Interviewer: The target is a DUF4241 domain-containing protein from Brachyspira: MDKDFKQQFDKVKHLLVPSFDLDKPFRDKKFNDTELDILDIGEVNLSSGKIIACDPLAYMYDDQVSPFIQTVKPNKYKVSLLIIKDEERISIAKISFSDKEPKRYELAVTGEEDLSEVEEGEFFGYPVDAGMGCFCDYDAAKKYFEYENKLEEESGGDFDNRYDDLFSDLLEDNAKKNPKYQSEYGDWLNWNVPESDSNIVLFTSGYGDGYYPSYFAYDENDNICALYTIFIDLNDEEDEDSDDE

The starting nanobody, numbered sequentially along its chain, is: QVQLVESGGGLVQTGDSLRLSCAASGRTPLILSMGWFRQAPGKERELVAAILTYGDETYYADFAKGRFTISRDNAKNMLYLRMSSLKPEDTAVYYCAAGNRTRLITSPDDVKYWGQGTQVTVSS

Computed backbone of the complex, before any changes:
Amino acid sequence: MDKDFKQQFDKVKHLLVPSFDLDKPFRDKKFNDTELDILDIGEVNLSSGKIIACDPLAYMYDDQVSPFIQTVKPNKYKVSLLIIKDEERISIAKISFSDKEPKRYELAVTGEEDLSEVEEGEFFGYPVDAGMGCFCDYDAAKKYFEYENKLEEESGGDFDNRYDDLFSDLLEDNAKKNPKYQSEYGDWLNWNVPESDSNIVLFTSGYGDGYYPSYFAYDENDNICALYTIFIDLNDEEDEDSDDE
Amino acid sequence: QVQLVESGGGLVQTGDSLRLSCAASGRTPLILSMGWFRQAPGKERELVAAILTYGDETYYADFAKGRFTISRDNAKNMLYLRMSSLKPEDTAVYYCAAGNRTRLITSPDDVKYWGQGTQVTVSS
């Protein structure tokens, strides 16, 4: 870990916090007047404890992806999605590392961020250009690259892209098996990289393309207890029913 | 870790249009804002236009408003500057620029990555 980055981050991380208690809507299944539900979508195998979050279709390439500097004990951990019921959209994706209650939040960072002149409420995250995010282990991404290279070679040049040639059918099949809160095209997938114990957990990114932050939660003993990626800010002041009319 | 390569410069006449392109490569997820700067002989480098990579926010220098359009193709990691109604005073080296913040790059101090530049010459 870069000591200069860590020192800068410790100085400014209090400015880089979420706008609301990210765990509260998971406990309440409601936030303000928004009704919510939780989908459990299996586990992610964090075999190295180094976590990747990115757009798996547009940005998960060896030269484009970096793990978060925050690490967890290697293990398999539950992944859940917070659904906005009347829209049937994924607002938050969560990894649970323990059952402990979050006491504070910290922005998930790769160590590559420019922390100069950070302002309150600012965030860093990952870009989405193909409407999806994911969670996987750093080593799972490496296993995926090996697998994808094999597919490209075996196709004789017919492999065009990950969605059309691999994930679209897998997503559609998952939507048939688990239709709740999914379109016929699929909104999530827990996929094992063939011939490995590695998996990638994919999910649609709320309203689609954008730039989205992730936050670690820490319990009362200052241990990491969860990770959240925010696709829809439930505390969004773009709720215009009060002031603009 | 990020490299920016400009193209599309050249010699044109007053009143012509020209499109500049900038290809980004390397650690492209680090690019959160982009822009074009220019430097005429004997002058300091100045902003032409800037754009956030995500979101629709743009900014134009006064001389560029109404004549120049900045745009981006995120899928191709491309930045564009369409320049119309070109004047001799637009003659300069044009630089692609990028920043690693979700704030517009409006001065050279905001820029983290620079391209090598492409010459635009506008004759009478």

Designer: All structures and outcomes here come from computed predictions, not measurements.

Interviewer: With N100T+R101T, does the binder hold the target any differently?

Designer: Yes, it is predicted to hold better, and this becomes the baseline. Binder T100 hydrogen-bonds to the side chain of target D114, where asparagine reached the backbone. T101 gives up arginine's contacts, including a salt bridge to target E122. The pose shifts, and binder K112 pairs with target D114. Neither swap can be credited alone.

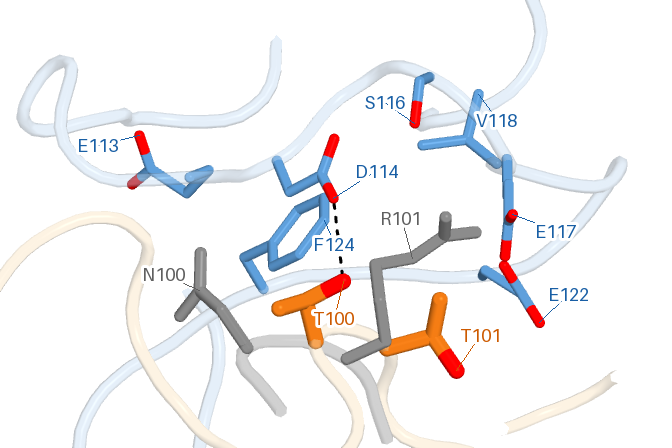
N100T+R101T near target D114, E117 and E122, with old side chains gray, new ones orange and target residues blue. Throughout, dashed lines are the polar contacts of just the one model drawn; the text follows the consensus of the predictions, so the two can differ.

Interviewer: Suppose we introduce L30F+L32E. What happens?

Designer: Predicted binding weakens greatly, so both leucines stay. Binder L30 lies against target E112, and L32 against target F124 and Y211. The variant cannot be placed reliably, but a charged glutamate plausibly suits that aromatic patch poorly.

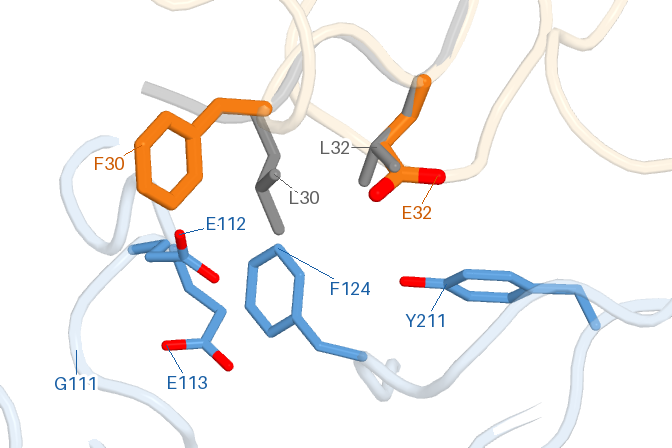
L30F+L32E laid onto the earlier pose, near target E112, F124 and Y211.

Interviewer: Would ordering R27H give me a better binder?

Designer: No, an equivalent one by prediction, so R27 stays. Histidine loses arginine's hydrogen bond to the target's D63 backbone and finds no lasting partner, suggesting that bond matters little in this pose.

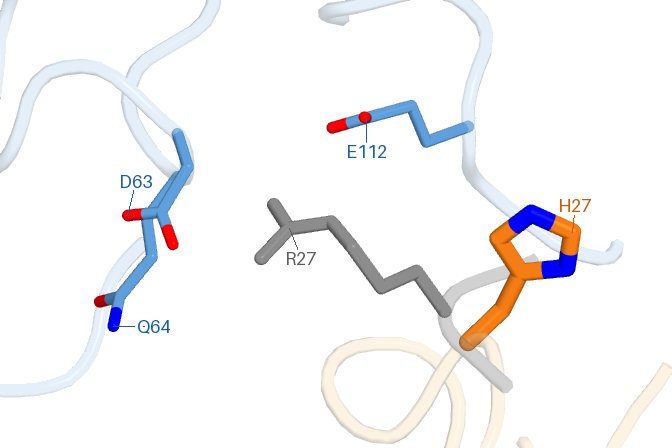
R27H near target D63, Q64 and E112.

Interviewer: Would it bind better or worse after L30P+Y54H+R103D?

Designer: Much worse, the prediction says, so the baseline stands. Binder R103 forms salt bridges with target E119 and E122, whereas aspartate puts a negative charge beside them. Binder P30, lacking an amide hydrogen, loses the backbone bond to target E112, while H54 still rests on target P127 and Y211. Repulsion is a likely contributor, though it is not isolated.

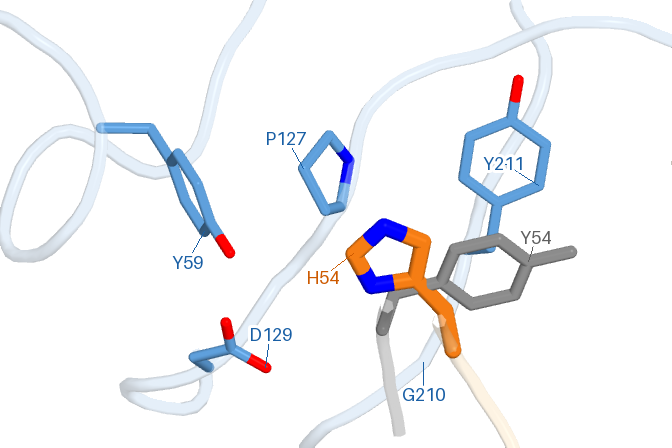
Y54H near target P127 and Y211.

Interviewer: Does P29I weaken or strengthen the grip?

Designer: It strengthens the predicted grip and is carried forward. Proline only grazes target E112 and D114. In a shifted pose, isoleucine nestles against target Q64 and P127 and bonds to Q64 through its backbone. A larger hydrophobic side chain and a freer backbone may both help seat CDR1. Binder R27 also gains links to target S66 and E112, while binder K112 loses its salt bridge.

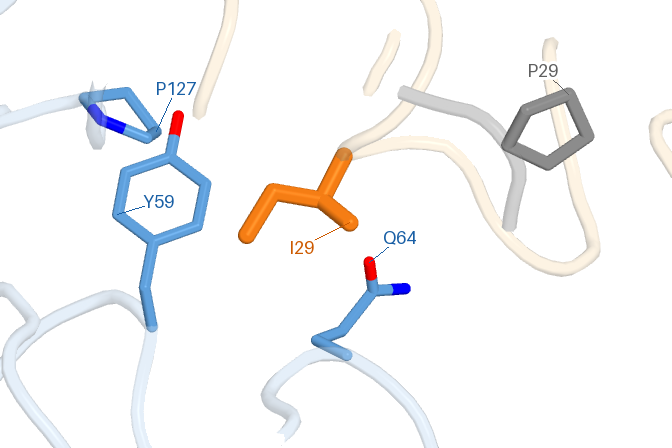
P29I near target Y59, Q64 and P127, with the old binder laid onto the new pose.

Interviewer: Does L32P impair binding?

Designer: Yes, predicted binding suffers badly, so L32 stays. Leucine spans target F124 and Y211, but proline reaches only Y211, and binder T102 also leaves F124. Uncovering that ring probably hurts, and proline may strain the backbone too.

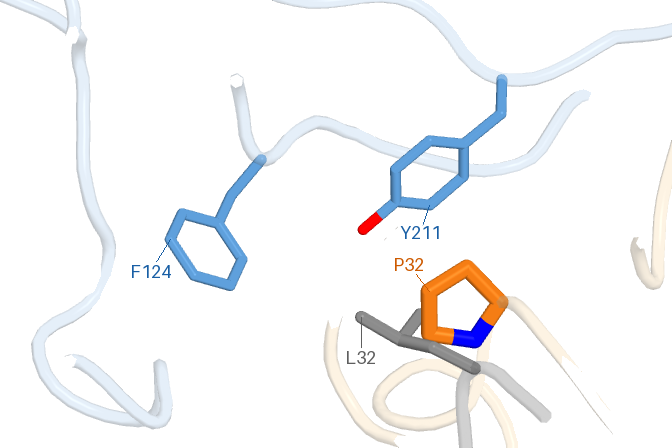
L32P beside target F124 and Y211.

Interviewer: If we swap in T28I, does the hold change?

Designer: Not really, as modelled, and T28 stays. Threonine's side-chain hydrogen bond to target Q64 gives way to one from the binder's backbone, so the hydroxyl seems dispensable.

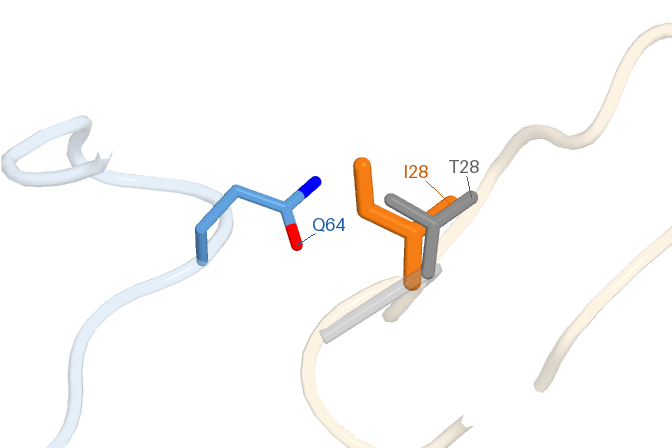
T28I beside target Q64.

Interviewer: Suppose L30F+R103S goes in. What happens to binding?

Designer: It is expected to weaken sharply, so neither swap is kept. In the baseline, binder L30 touches target E112, and R103 pairs with target E117 and E122. No dependable pose emerges for the variant. Serine cannot supply that positive charge, but phenylalanine's bulk could also be responsible.

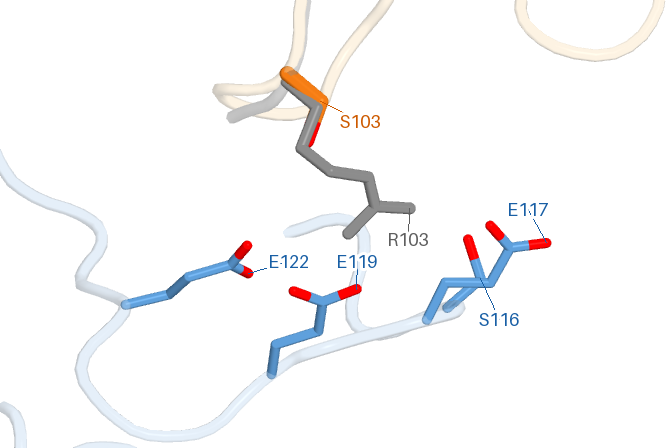
R103S laid onto the earlier pose, near target E117, E119 and E122.

Interviewer: Would R27H+T101R+T102S give me a better binder than I have now?

Designer: Yes, a better one by prediction, and it becomes the baseline. Binder R101 trades threonine's contact with target D114 for a hydrogen bond to S116 and a salt bridge to E117. Binder H27 keeps only target Q64 among arginine's partners, S102 meets target E122 and F124 as threonine does, and I29 gains target Y59. The restored charge plausibly suits this acidic loop, but the swaps' shares are unknown, and an earlier variant improves while removing it.

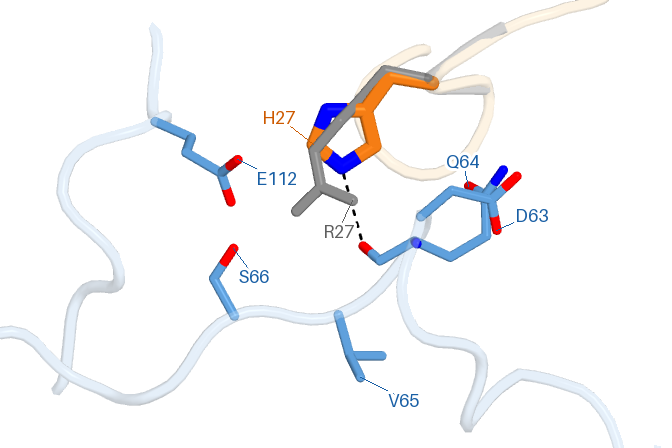
R27H near target Q64, S66 and E112.

Interviewer: Is binding better or worse after S102P?

Designer: Better, as computed, so proline joins the baseline. Serine's hydrogen bond to target E122 disappears, and the proline ring fits against E122 and F124. Binder R101 gains a bond to the target's S116 backbone, and R103 settles against target E119. Proline may stiffen CDR3 in a shape that presents both arginines well.

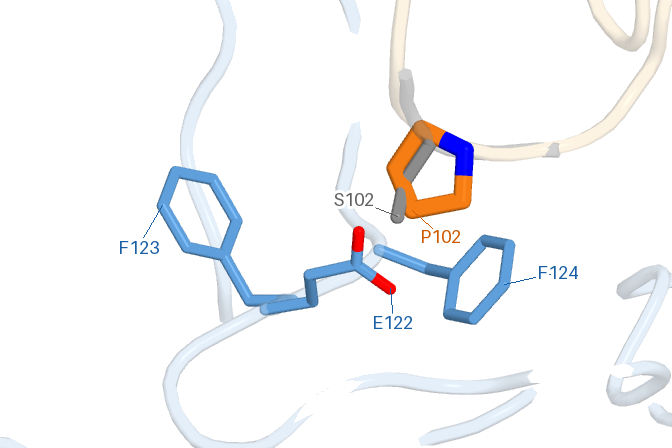
S102P beside target E122, F123 and F124.

Interviewer: Does G26P+R101Y weaken or strengthen the grip?

Designer: It greatly weakens the modelled grip, and the baseline stays. Binder Y101 touches more of the target, including V118 and F124, but forfeits the E117 salt bridge. Binder P26 loses glycine's backbone bond to target Q64, and H27 and T28 lose their bonds there too. Either loss could outweigh the extra packing.

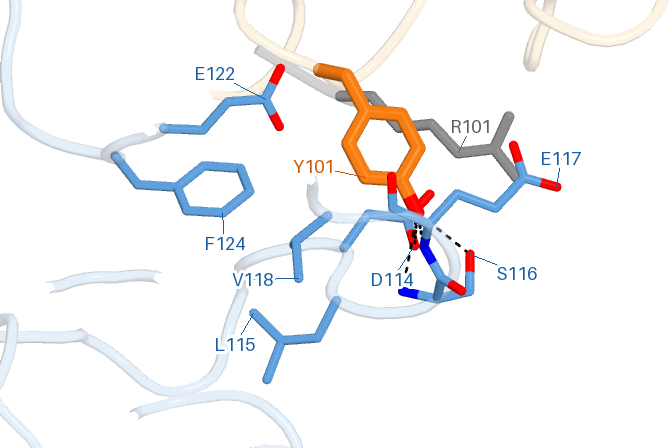
R101Y near target D114, S116, E117, V118 and F124.

Interviewer: Does L32Y+Y54P impair binding?

Designer: Yes, severely in the prediction, so both are dropped. The local contacts don't explain it: both positions keep their partners, with Y32 adding a bond to the target's G125 backbone and P54 touching target G210. However, the pose moves and binder H27, T28 and I29 lose their hydrogen bonds to target Q64, which may be the cost.

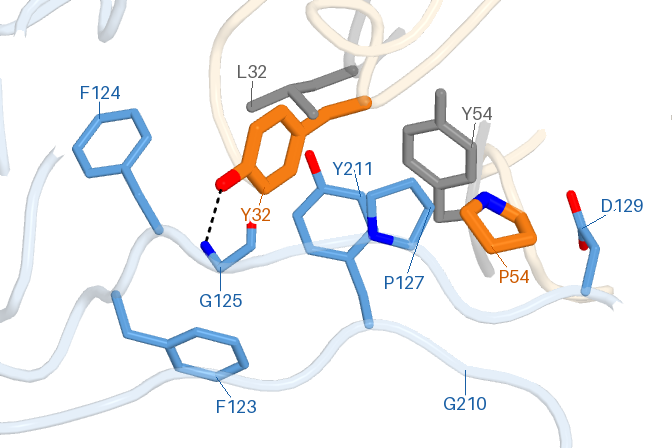
L32Y+Y54P near target F124, G125, P127 and Y211.

Interviewer: With T28I on this baseline, does the binder hold any differently?

Designer: No, the predicted hold is about the same, and T28 remains. Both residues bond to target Q64 through their backbone, which probably makes the side chain secondary.

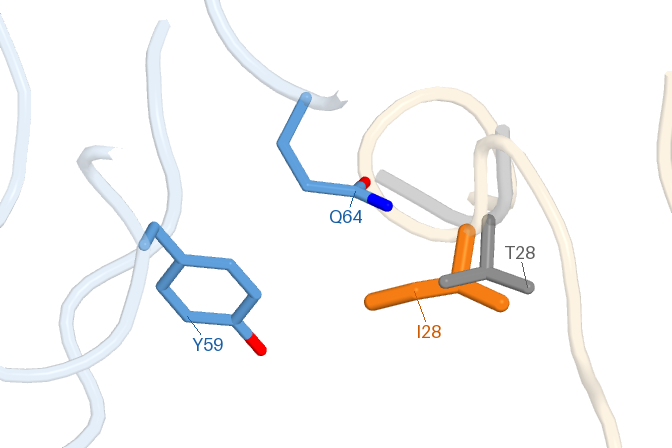
T28I near target Y59 and Q64.

Interviewer: Suppose we introduce H27Y. What happens?

Designer: Binding is predicted to weaken, so H27 stays. Tyrosine still touches target Q64, but hydrogen-bonds to target E112 instead. Binder G26, T28 and I29 lose their backbone bonds to Q64, suggesting that the larger ring pulls the loop out of alignment.

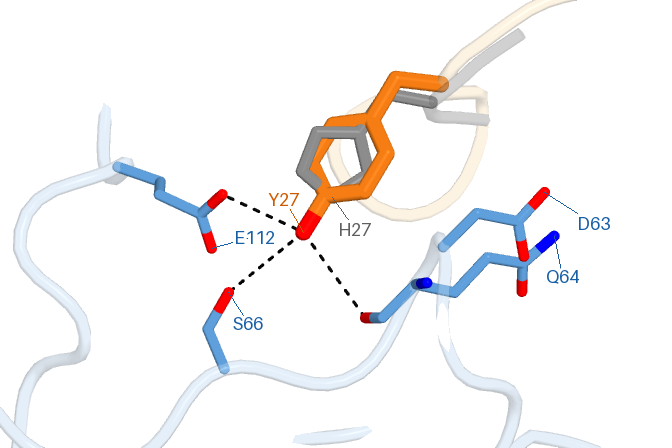
H27Y near target Q64 and E112.

Interviewer: Which design comes out best overall?

Designer: The one carrying R27H+P29I+N100T+T102P relative to the start. It is predicted to bind far better, with a confidently modelled interface: QVQLVESGGGLVQTGDSLRLSCAASGHTILILSMGWFRQAPGKERELVAAILTYGDETYYADFAKGRFTISRDNAKNMLYLRMSSLKPEDTAVYYCAAGTRPRLITSPDDVKYWGQGTQVTVSS

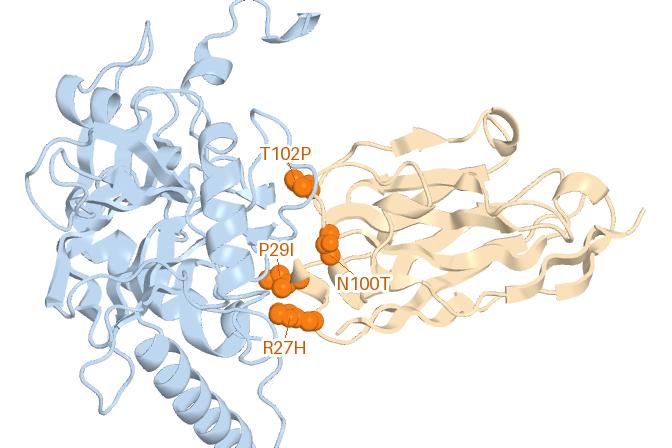
The final complex, with the target pale blue, the binder pale orange and side chains that differ from the start as orange spheres.

Interviewer: What does this target want from a binder?

Designer: The predictions favor a CDR1 whose backbone bonds to target Q64, with glycine at binder position 26, histidine rather than tyrosine at 27, and hydrophobic isoleucine at 29. Position 28 accepts threonine or isoleucine. Binder L32 covers target F124 and Y211, while L30 rests on target E112 and Y54 on target P127 and Y211, though those two never change alone.

In CDR3, they favor threonine at 100 against target D114, and proline at 102 between arginines that face target E117, E119 and E122. They argue against proline at binder position 32 and, with less certainty because the swaps come in combinations, against phenylalanine at 30, an acid at 32 or losing the positive charge at 103. Extra contacts appear to be a poor trade when they cost the hydrogen bonds to target Q64.